A glutamate in a loop, set between a glycine and a threonine, is the most distinctive residue on the face of the target considered here. It brings a negative charge to a stretch of mostly small or uncharged neighbours. The target is a DUF4183 domain-containing protein from Bacillales, and the sequence shown may be only one domain of it.

The target chain reads: MVCPDRTPISIRPVVKRYFFQVPEDIHLTGEELVLHPHQFADDTGETAVKFMDFGQEGYFNLYVNGVLQEGKLYQASADALKIAATGQSIIKGTPIILESVGFHVAREK

The binder is a nanobody, a single antibody domain that usually meets its target through three loops, CDR1, CDR2 and CDR3. The starting design reads: QVQLQESGGGLVQPGGSLRLSCAASGSISSIRGLGWYRQPPGKQREWVATITRGGDTYYADSVKGRFAISRDNAKNTVYLQMNDLKPEDTAVYYCNAKNGPDFSWGQGTQVTVSS

Modelled complex:
């Protein structure tokens, strides 16, 4: 019986977060809300340039006022966050947090 | 805790130029992100331009090549030079400062581009 290769592998999450405060009340009754990375601060507090996009090897979580949003309500890429208009309202000062999650795979010695 | 006040708005003909100023109540040299947004009539506020603490500049596609953001740390002032203005540039323009998750906004200045 031939055993499979048992070289150890480590998997580390890579998480990037982007922070925005809504500047005025938004009533999402028609057009989607489009936000760009340069409107956000990154985890170091600096202006974000791009959202980290892990493609099919990761995912984005969206938090509005601390509440995780259903995946069908938004789309995100390196250049934009789009939030669907479903009749909801977002009040001024509401924190919007986009979280990008990916994984780093490394072989251990 | 930085207070921001915009000035320099006004009425201008298409093809004209305006320079907006944003005076800060304190030093801007340590502020991590400074920028301009605008709110066209009946529309959401939209991002226009950002200048980082390191001096890198970024622009929305609709204004790239026509607008230039700059900062003068000695005067604690951020500028938006707007050239080749179009009717669709009509909006209230807001200055913004970002220090981590904390955002500060000015009161806005009206720019009207009308033939």
């Amino acid at each position: 019986m031939v055993c499979p290769d048992r070289t150890p592998i480590s998997i580390r999450p890579v998480v990037k977060r982007y922070f925005f405060q809504v500047p005025e009340d938004i009533h999402l009754t028609g057009e989607e809300l489009v936000l760009h990375p340069h409107q956000f601060a990154d985890d170091t507090g600096e202006t974000a340039v791009k959202f980290m996009d892990f493609g099919q090897e990761g995912y984005f979580n969206l938090y509005v006022n601390g509440v995780l949003q259903e995946g069908k309500l938004y789309q995100a890429s390196a250049d934009a966050l789009k939030i669907a208009a479903t009749g909801q309202s977002i009040i001024k000062g509401t924190p919007i947090i986009l979280e990008s999650v990916g994984f780093h795979v490394a072989r251990e010695k | 805790q930085v207070q921001l006040q915009e000035s320099g708005g006004g009425l201008v003909q298409p093809g004209g130029s305006l320079r907006l100023s944003c005076a800060a109540s304190g030093s801007i040299s340590s502020i991590r992100g400074l920028g301009w947004y605008r709110q066209p009539p009946g529309k959401q506020r939209e991002w226009v331009a950002t200048i980082t603490r390191g001096g890198d500049t970024y622009y929305a596609d609709s204004v790239k090549g026509r607008f230039a953001i700059s900062r003068d740390n000695a005067k604690n002032t951020v500028y938006l030079q707007m050239n080749d203005l179009k009717p669709e540039d009509t909006a209230v323009y807001y200055c913004n400062a970002k220090n981590g998750p904390d955002f500060s906004w000015g009161q806005g200045t009206q720019v009207t581009v009308s033939s």

Both chains are numbered sequentially as shown, so the nanobody numbers do not follow an antibody scheme. The glutamate is E46, in the loop that runs from F40 through A41, D42, D43, T44 and G45 to T47 and V49. Beside it lie a short helical stretch with H38 and Q39, and strand residues F19, F20 and Q21, which offer aromatic surface. Structures and binding effects in this document are all computed, not measured, and whether any of these designs really binds is unknown. Each variant is compared with the running best, which at first is the starting design.

## Variant 1: Y58F

Y58 sits in CDR2 of the binder, and the swap to phenylalanine removes only its hydroxyl group. Owing to Y58F, the predicted complex stays much as it was, neither stronger nor weaker. The model cannot place the binder reliably on the target with either residue, so there are no trustworthy contacts to compare. The result therefore says little about whether the hydroxyl matters. The starting design remains the running best.

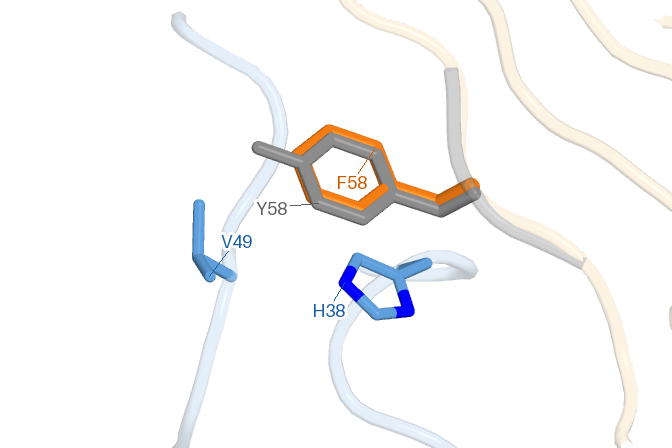
Close-up of Y58F, with target residues H38 and V49. Throughout, dashed lines are the polar contacts of just the one model drawn; the discussion ignores those that don't recur across predictions.

## Variant 2: F103H

F103 lies in CDR3, and this swap replaces a greasy aromatic ring with a smaller, more polar one. In this model, F103H appears to leave the binder worse at binding the target. Again neither version has a dependable placement, so the contacts cannot explain the drop. A loss of hydrophobic character is one possible reason, but only an inference. The running best is unchanged, and F103 stays.

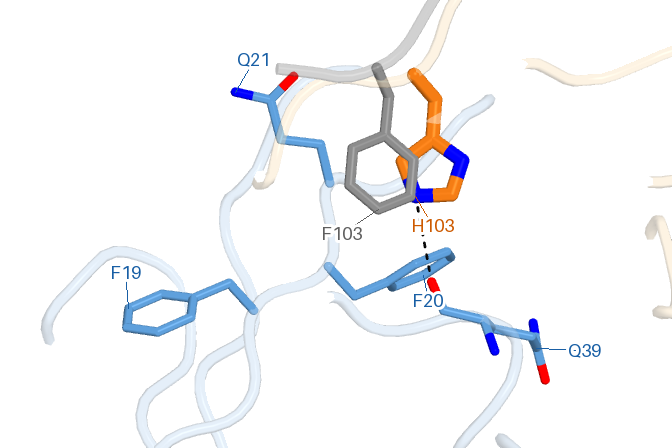
Close-up of F103H, with target residues F19, F20, Q21 and Q39.

## Variant 3: T50S + F103R

This variant pairs a small trim in CDR2, threonine to serine at binder position 50, with a drastic change in CDR3, where the phenylalanine at 103 becomes a positively charged arginine. With T50S + F103R applied, binding to the target is presumably reduced. No reliable contacts exist before or after, and the swaps arrive together, so the loss cannot be assigned to either one. Neither is carried forward.

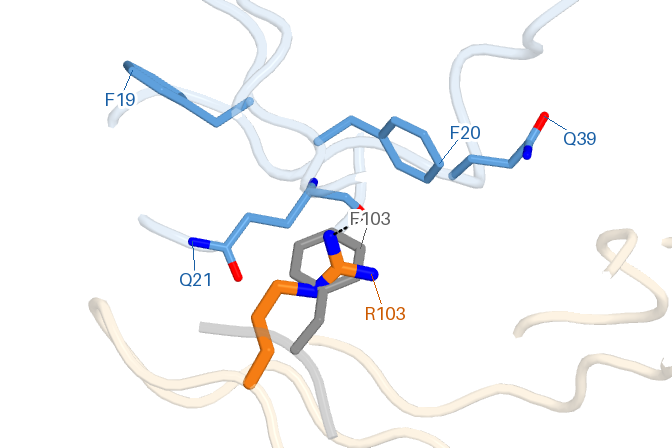
Close-up of F103R, with target residues F19, F20, Q21 and Q39.

## Variant 4: R53S + P101Y

Here a CDR2 arginine becomes a small, neutral serine, and a CDR3 proline becomes a large aromatic tyrosine. The predicted outcome of R53S + P101Y for engagement of the target is an improvement. The model now offers contacts to read where it had none before. S53 hydrogen-bonds to the target's E46, while Y101 rests against F19 and its backbone hydrogen-bonds to Q21. An aromatic side chain is a natural partner for F19, but the swaps were made together and the gain belongs to the pair. Both carry forward in the new running best.

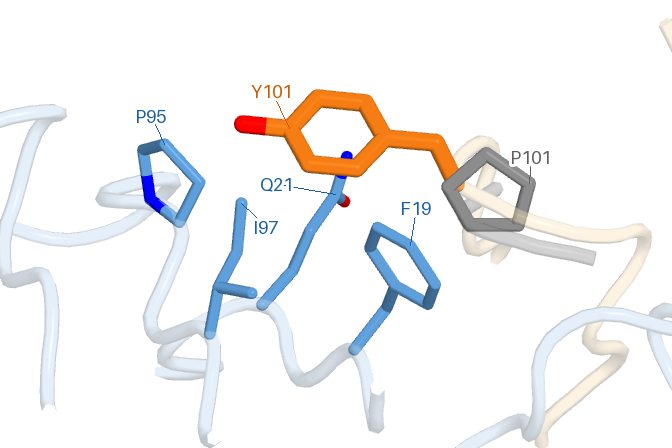
Close-up of P101Y, with target residues F19, Q21, P95 and I97.

## Variant 5: S53T

S53, in CDR2, gains one methyl group and keeps its hydroxyl. Owing to S53T, the modelled complex holds about as well as before. That fits the local picture, since T53 keeps the hydrogen bond to E46 that S53 made. Elsewhere, the binder's R32 loses a hydrogen bond to the backbone of T44, with no clear effect on the predicted result. S53 stays in the running best.

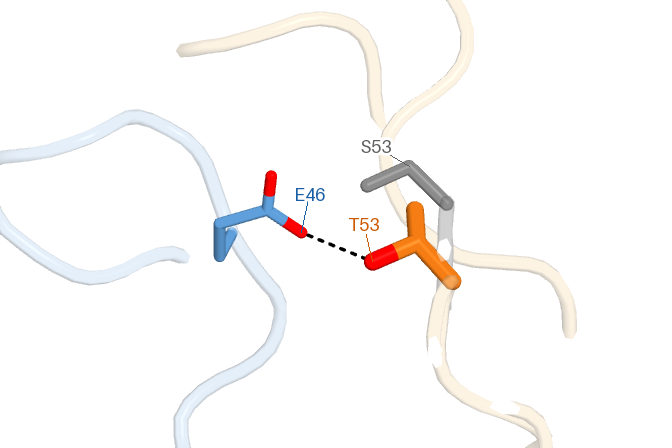
Close-up of S53T, with target residue E46.

## Variant 6: R32T

R32 is in CDR1, where its side chain hydrogen-bonds to the backbone of T44 and lies against G45 and E46. The swap puts a short, neutral threonine in place of a long, charged side chain. In this model, R32T appears to leave the binder better at binding the target. T32 still touches G45 and E46, its side chain now hydrogen-bonds to the backbone of G45, and its own backbone hydrogen-bonds to T47.

The surroundings shift too. R45 reaches E24, T52 meets T47 and K98 hydrogen-bonds to the backbone of H38, although T50 leaves T47. A compact polar side chain probably suits this spot, even beside an acidic residue. T32 joins the running best.

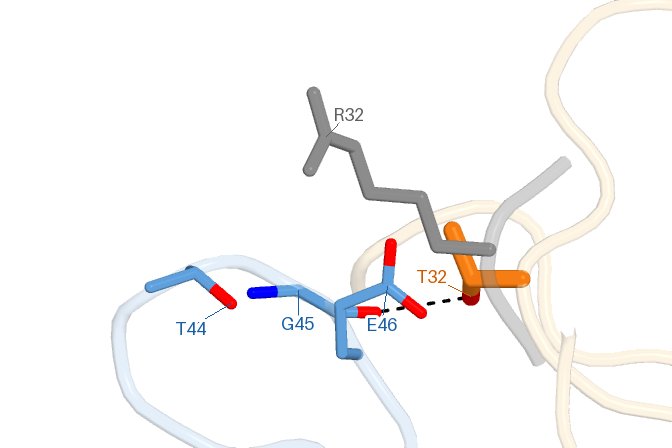
Close-up of R32T, with target residues T44, G45 and E46.

## Variant 7: G100T

G100 is in CDR3, with only marginal contact to A41 and G45 of the target. The swap gives it a side chain. With G100T applied, binding to the target is presumably reduced. T100 has no more than a slight contact with G45, while the neighbourhood rearranges. T32 loses its backbone hydrogen bond to T47, and K98 loses both its hydrogen bond to the backbone of H38 and its contact with F40. New contacts from T50 to T47 and from F103 to F19 do not appear to compensate. The added bulk may disturb the loop, though that is an inference. G100 is kept.

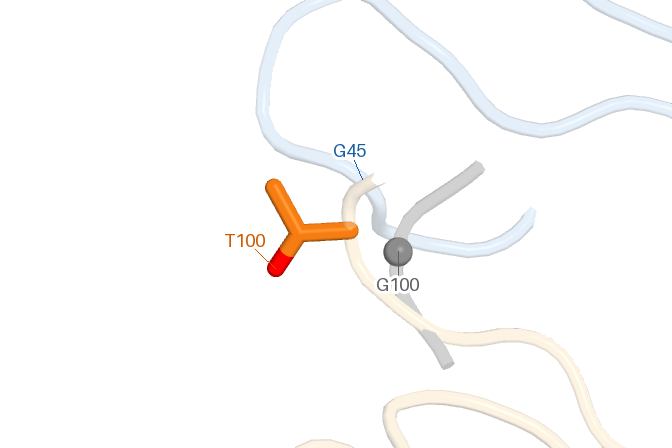
Close-up of G100T, with target residue G45.

## Variant 8: T32K

This swap returns a long, positively charged side chain to position 32 in CDR1. The outcome of T32K for engagement of the target is, by prediction, a loss. K32 still lies against G45 and E46, but it hydrogen-bonds to the backbone of T44 instead of G45, and the backbone bond to T47 disappears. K98 loses its hydrogen bond to the backbone of H38, and Y101 loses its contact and hydrogen bond with G45. T50 gains contact with T47. As with R32, a long charged side chain seems to fit less well here than threonine. T32 stays.

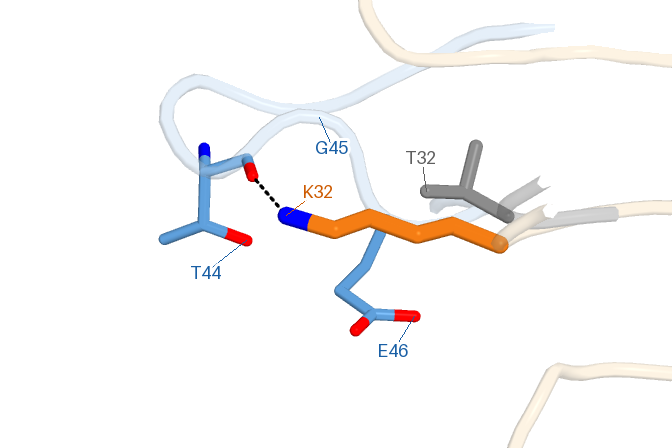
Close-up of T32K, with target residues T44, G45 and E46.

## Variant 9: G33N + Y58I

G33, in CDR1, lies close to T47 with little real contact, and Y58, in CDR2, rests against H38 and V49. The swaps put a polar side chain at the first position and an aliphatic one at the second. Owing to G33N + Y58I, the predicted complex weakens severely. The model no longer settles on a dependable placement, so neither new residue has contacts to interpret. Either swap, or both, could be responsible. The running best keeps G33 and Y58.

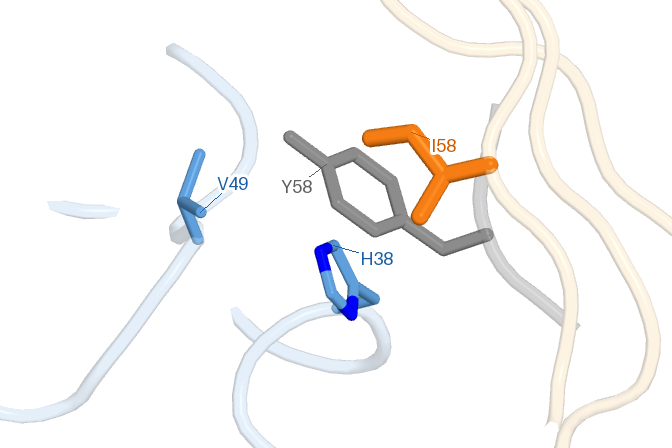
Close-up of Y58I, with target residues H38 and V49.

## Variant 10: Y58G

Here Y58 changes alone, and its whole side chain is removed. In this model, Y58G appears to leave the binder far worse at binding the target. The contacts with H38 and V49 go, and with them any reliable placement of the binder. Losing this large aromatic surface is the likely reason. The result shows that damage at position 58 can be enough by itself, though it does not clear G33N of a part in the previous loss. Y58 stays.

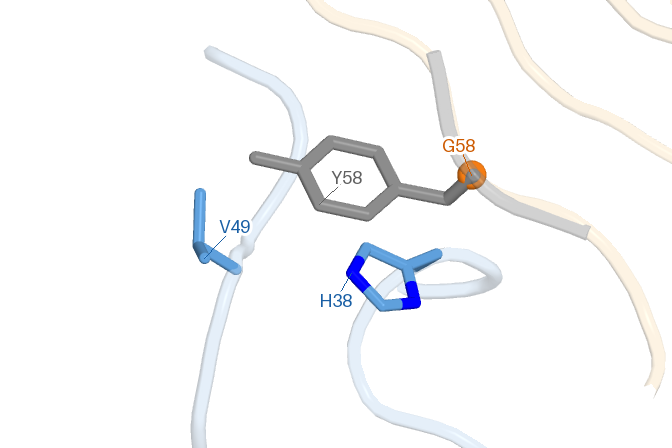
Close-up of Y58G, with the variant laid onto the earlier design's pose and target residues H38 and V49.

## Variant 11: S53R

S53 hydrogen-bonds to E46 from CDR2. The swap restores the arginine of the starting design, now in a different background. With S53R applied, binding to the target is presumably enhanced. R53 forms a salt bridge with E46, and K98 gains contact with T47. Opposite charges offer a simple reason for the gain. The result also hints that Y101 mattered more than S53 in the earlier paired improvement, although the backgrounds differ. R53 enters the running best.

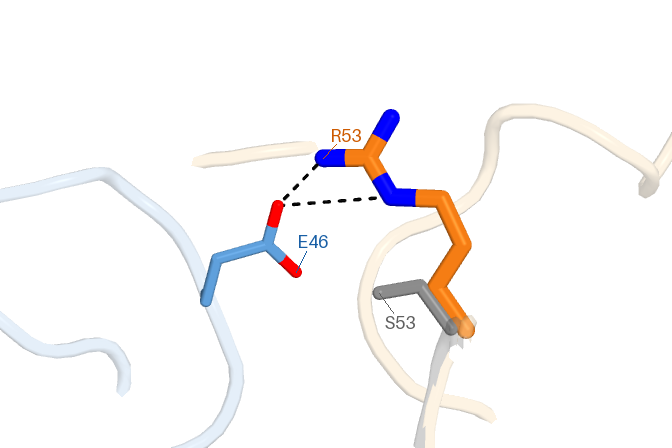
Close-up of S53R, with target residue E46.

## Variant 12: K98R

K98, in CDR3, hydrogen-bonds to the backbone of H38 and lies against Q39, F40 and T47. The swap keeps the positive charge but changes the shape of the side chain and its options for hydrogen bonding. The outcome of K98R for engagement of the target is a predicted improvement. R98 turns to different partners: it touches A41 and hydrogen-bonds to T47 and to the backbone of G45. Arginine's greater capacity for hydrogen bonding plausibly helps in this polar loop. R98 is carried forward.

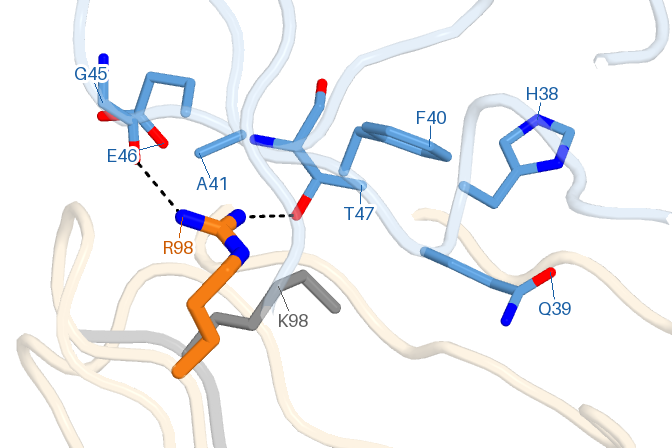
Close-up of K98R, with target residues H38, Q39, F40, A41, G45, E46 and T47.

## Variant 13: Y101A

Y101, in CDR3, now lies against F19, A41 and G45, and its side chain hydrogen-bonds to the backbone of D42, D43 and G45. The swap cuts it back to a methyl group. Owing to Y101A, the complex is expected to weaken. A101 keeps only a backbone hydrogen bond to Q21, and the binder's Y37 loses its contact with Q39. The small side chain can replace neither the aromatic surface nor the hydrogen bonds of tyrosine, which probably accounts for the loss. Y101 stays.

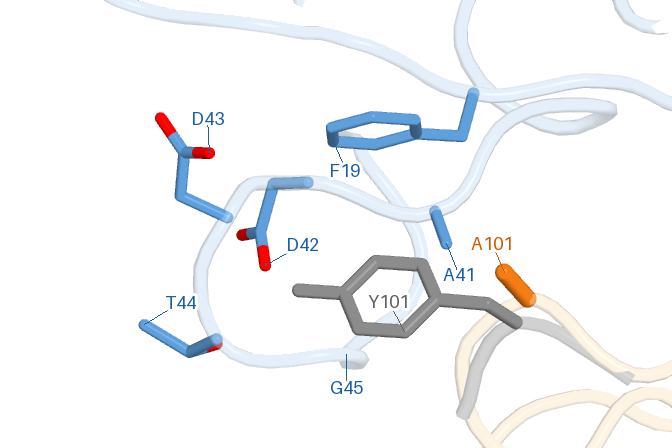
Close-up of Y101A, with target residues F19, A41, D42, D43, T44 and G45.

## Variant 14: T52L

T52 sits in CDR2 against T47, and the swap exchanges its hydroxyl for a larger, purely hydrophobic side chain. In this model, T52L appears to leave the binder much worse at binding the target. L52 still touches T47, so the direct contact does not explain the drop. Around it, however, hydrogen bonds vanish: T32 to the backbone of G45, Y37 to Q39, and T50 to the backbone of H38. R98 gains a hydrogen bond to the backbone of H38 and contact with Q39, apparently without making up the difference. The extra bulk may unsettle its neighbours. T52 is kept.

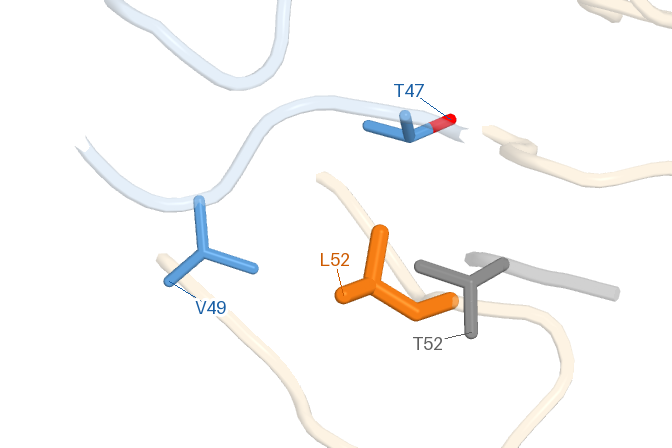
Close-up of T52L, with target residues T47 and V49.

## Variant 15: G33F

G33 in CDR1 has only a slight contact with T47, and this swap places a large aromatic ring there. With G33F applied, binding to the target is presumably reduced, and by a wide margin. The model loses its dependable placement of the binder, so F33 has no contacts to discuss. A crowded site that cannot take the ring would fit this result, but the structure does not demonstrate it. G33 stays.

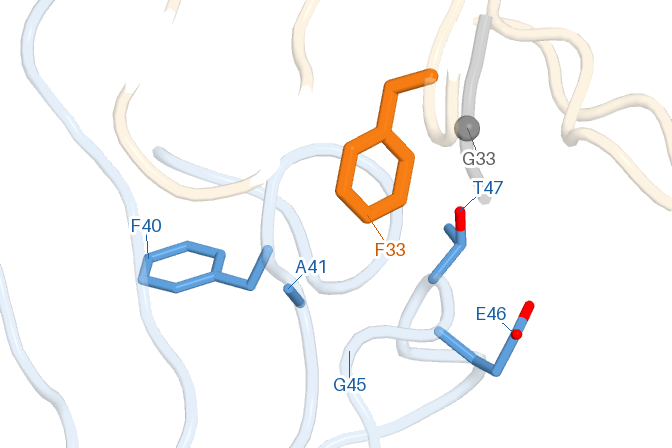
Close-up of G33F, with target residues F40, A41, G45, E46 and T47.

## Variant 16: F103W

F103, in CDR3, rests against F20 and Q21. The swap replaces it with a larger aromatic side chain. The outcome of F103W for engagement of the target is an improvement, as modelled. W103 keeps both of those contacts and adds F19. Its broader aromatic surface suits a patch built around neighbouring phenylalanines, which is a reasonable explanation for the gain. W103 becomes part of the running best.

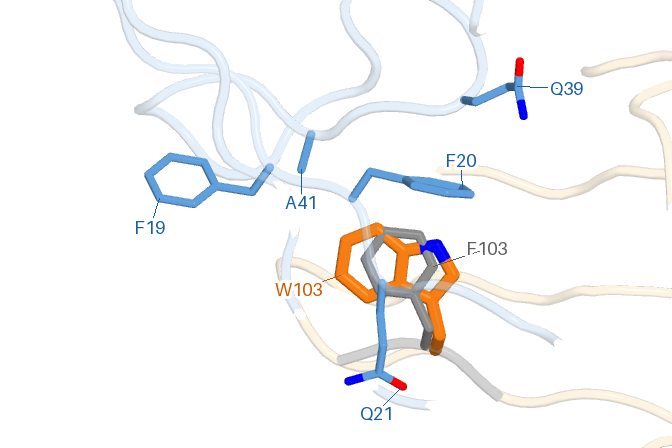
Close-up of F103W, with target residues F19, F20, Q21, Q39 and A41.

## Variant 17: T32K + R53S

This variant moves the positive charge near E46 from CDR2 to CDR1: lysine replaces T32, and serine replaces R53. Owing to T32K + R53S, the complex weakens in the prediction. K32 does form a salt bridge with E46 and keeps the backbone hydrogen bond to T47, but the side-chain hydrogen bond to the backbone of G45 is gone. S53 is left with only a glancing contact with E46, in place of the salt bridge from R53. One salt bridge is traded for another, so charge alone does not explain the loss, and the swaps cannot be separated here. T32 and R53 both stay.

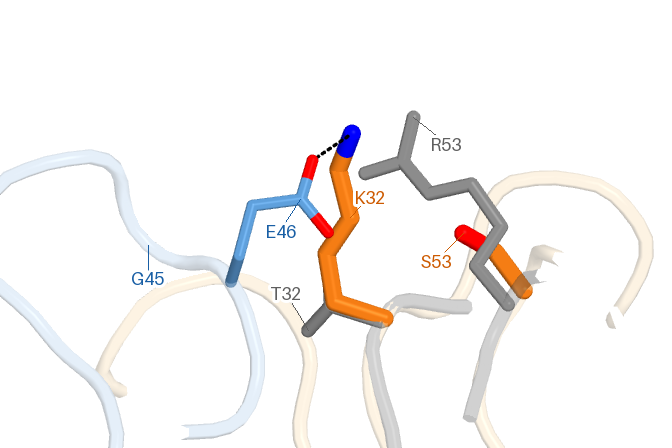
Close-up of T32K + R53S, with target residues G45 and E46.

## Variant 18: Y101R

The last swap replaces the aromatic Y101 with a long, positively charged arginine, close to the acidic D42 and D43. In this model, Y101R appears to leave the binder worse at binding the target. R101 still touches F19, but the contacts with A41 and G45 are lost, as are the hydrogen bonds to the backbone of D42, D43 and G45. The nearby acidic residues gain no salt bridge from it. Tyrosine's mix of aromatic surface and hydroxyl seems the better match, and Y101 is retained.

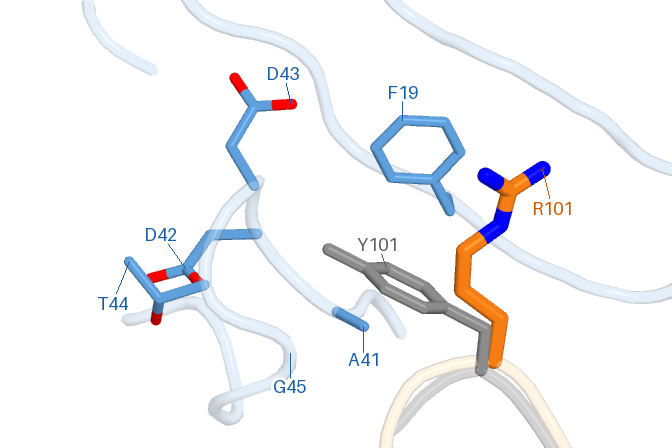
Close-up of Y101R, with target residues F19, A41, D42, D43, T44 and G45.

## What this target wants from a binder

The overall best is the F103W variant. It differs from the starting design by R32T, K98R, P101Y and F103W, and its predicted binding is far better, with a confidently modelled interface. Its sequence reads: QVQLQESGGGLVQPGGSLRLSCAASGSISSITGLGWYRQPPGKQREWVATITRGGDTYYADSVKGRFAISRDNAKNTVYLQMNDLKPEDTAVYYCNARNGYDWSWGQGTQVTVSS

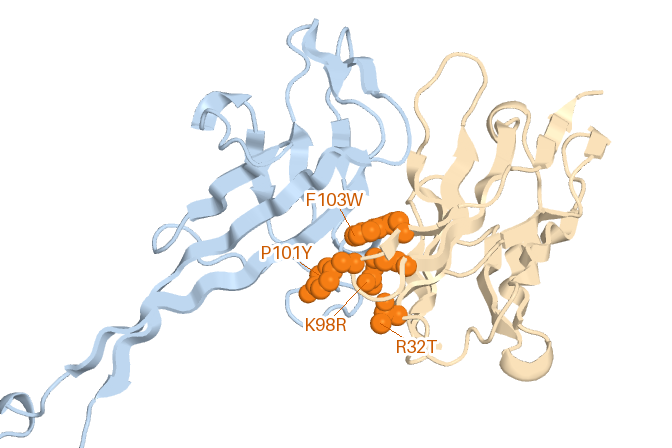
The whole final complex, with the target pale blue, the binder pale orange and the side chains that differ from the start shown as orange spheres.

The predictions favor a binder that pairs aromatic surface with well-placed polar groups. In CDR3, position 103 favors a large aromatic side chain against F19, F20 and Q21. Tryptophan does better than phenylalanine, histidine does worse, and arginine was tried only alongside another swap. Position 101 favors tyrosine, which meets F19 and hydrogen-bonds along the loop backbone; alanine and arginine both lose ground. Position 98 favors arginine over lysine, with hydrogen bonds to T47 and the backbone of G45.

Around E46, the predictions favor a positive charge at position 53 and a short, polar threonine at position 32. Arginine and lysine at 32 both fare worse, though one of the lysine tests also removed R53. In CDR2, Y58 covers H38 and V49, and removing its side chain is predicted to be very costly. Phenylalanine there was tested only before a reliable placement existed, so the value of the hydroxyl remains open. T52 is best left alone, since leucine is strongly disfavored.

The framework contributes as well. Y37 and W47 meet the H38 and Q39 region, while Q44, R45 and W105 reach toward P23, E24 and I26. None of these was varied, so their individual importance is untested.

The predictions advise against bulk at G33, where phenylalanine is severely disfavored, and against adding a side chain at G100, where threonine is worse. They also suggest that a swap can keep its own contact and still fail if the hydrogen bonds around it are lost.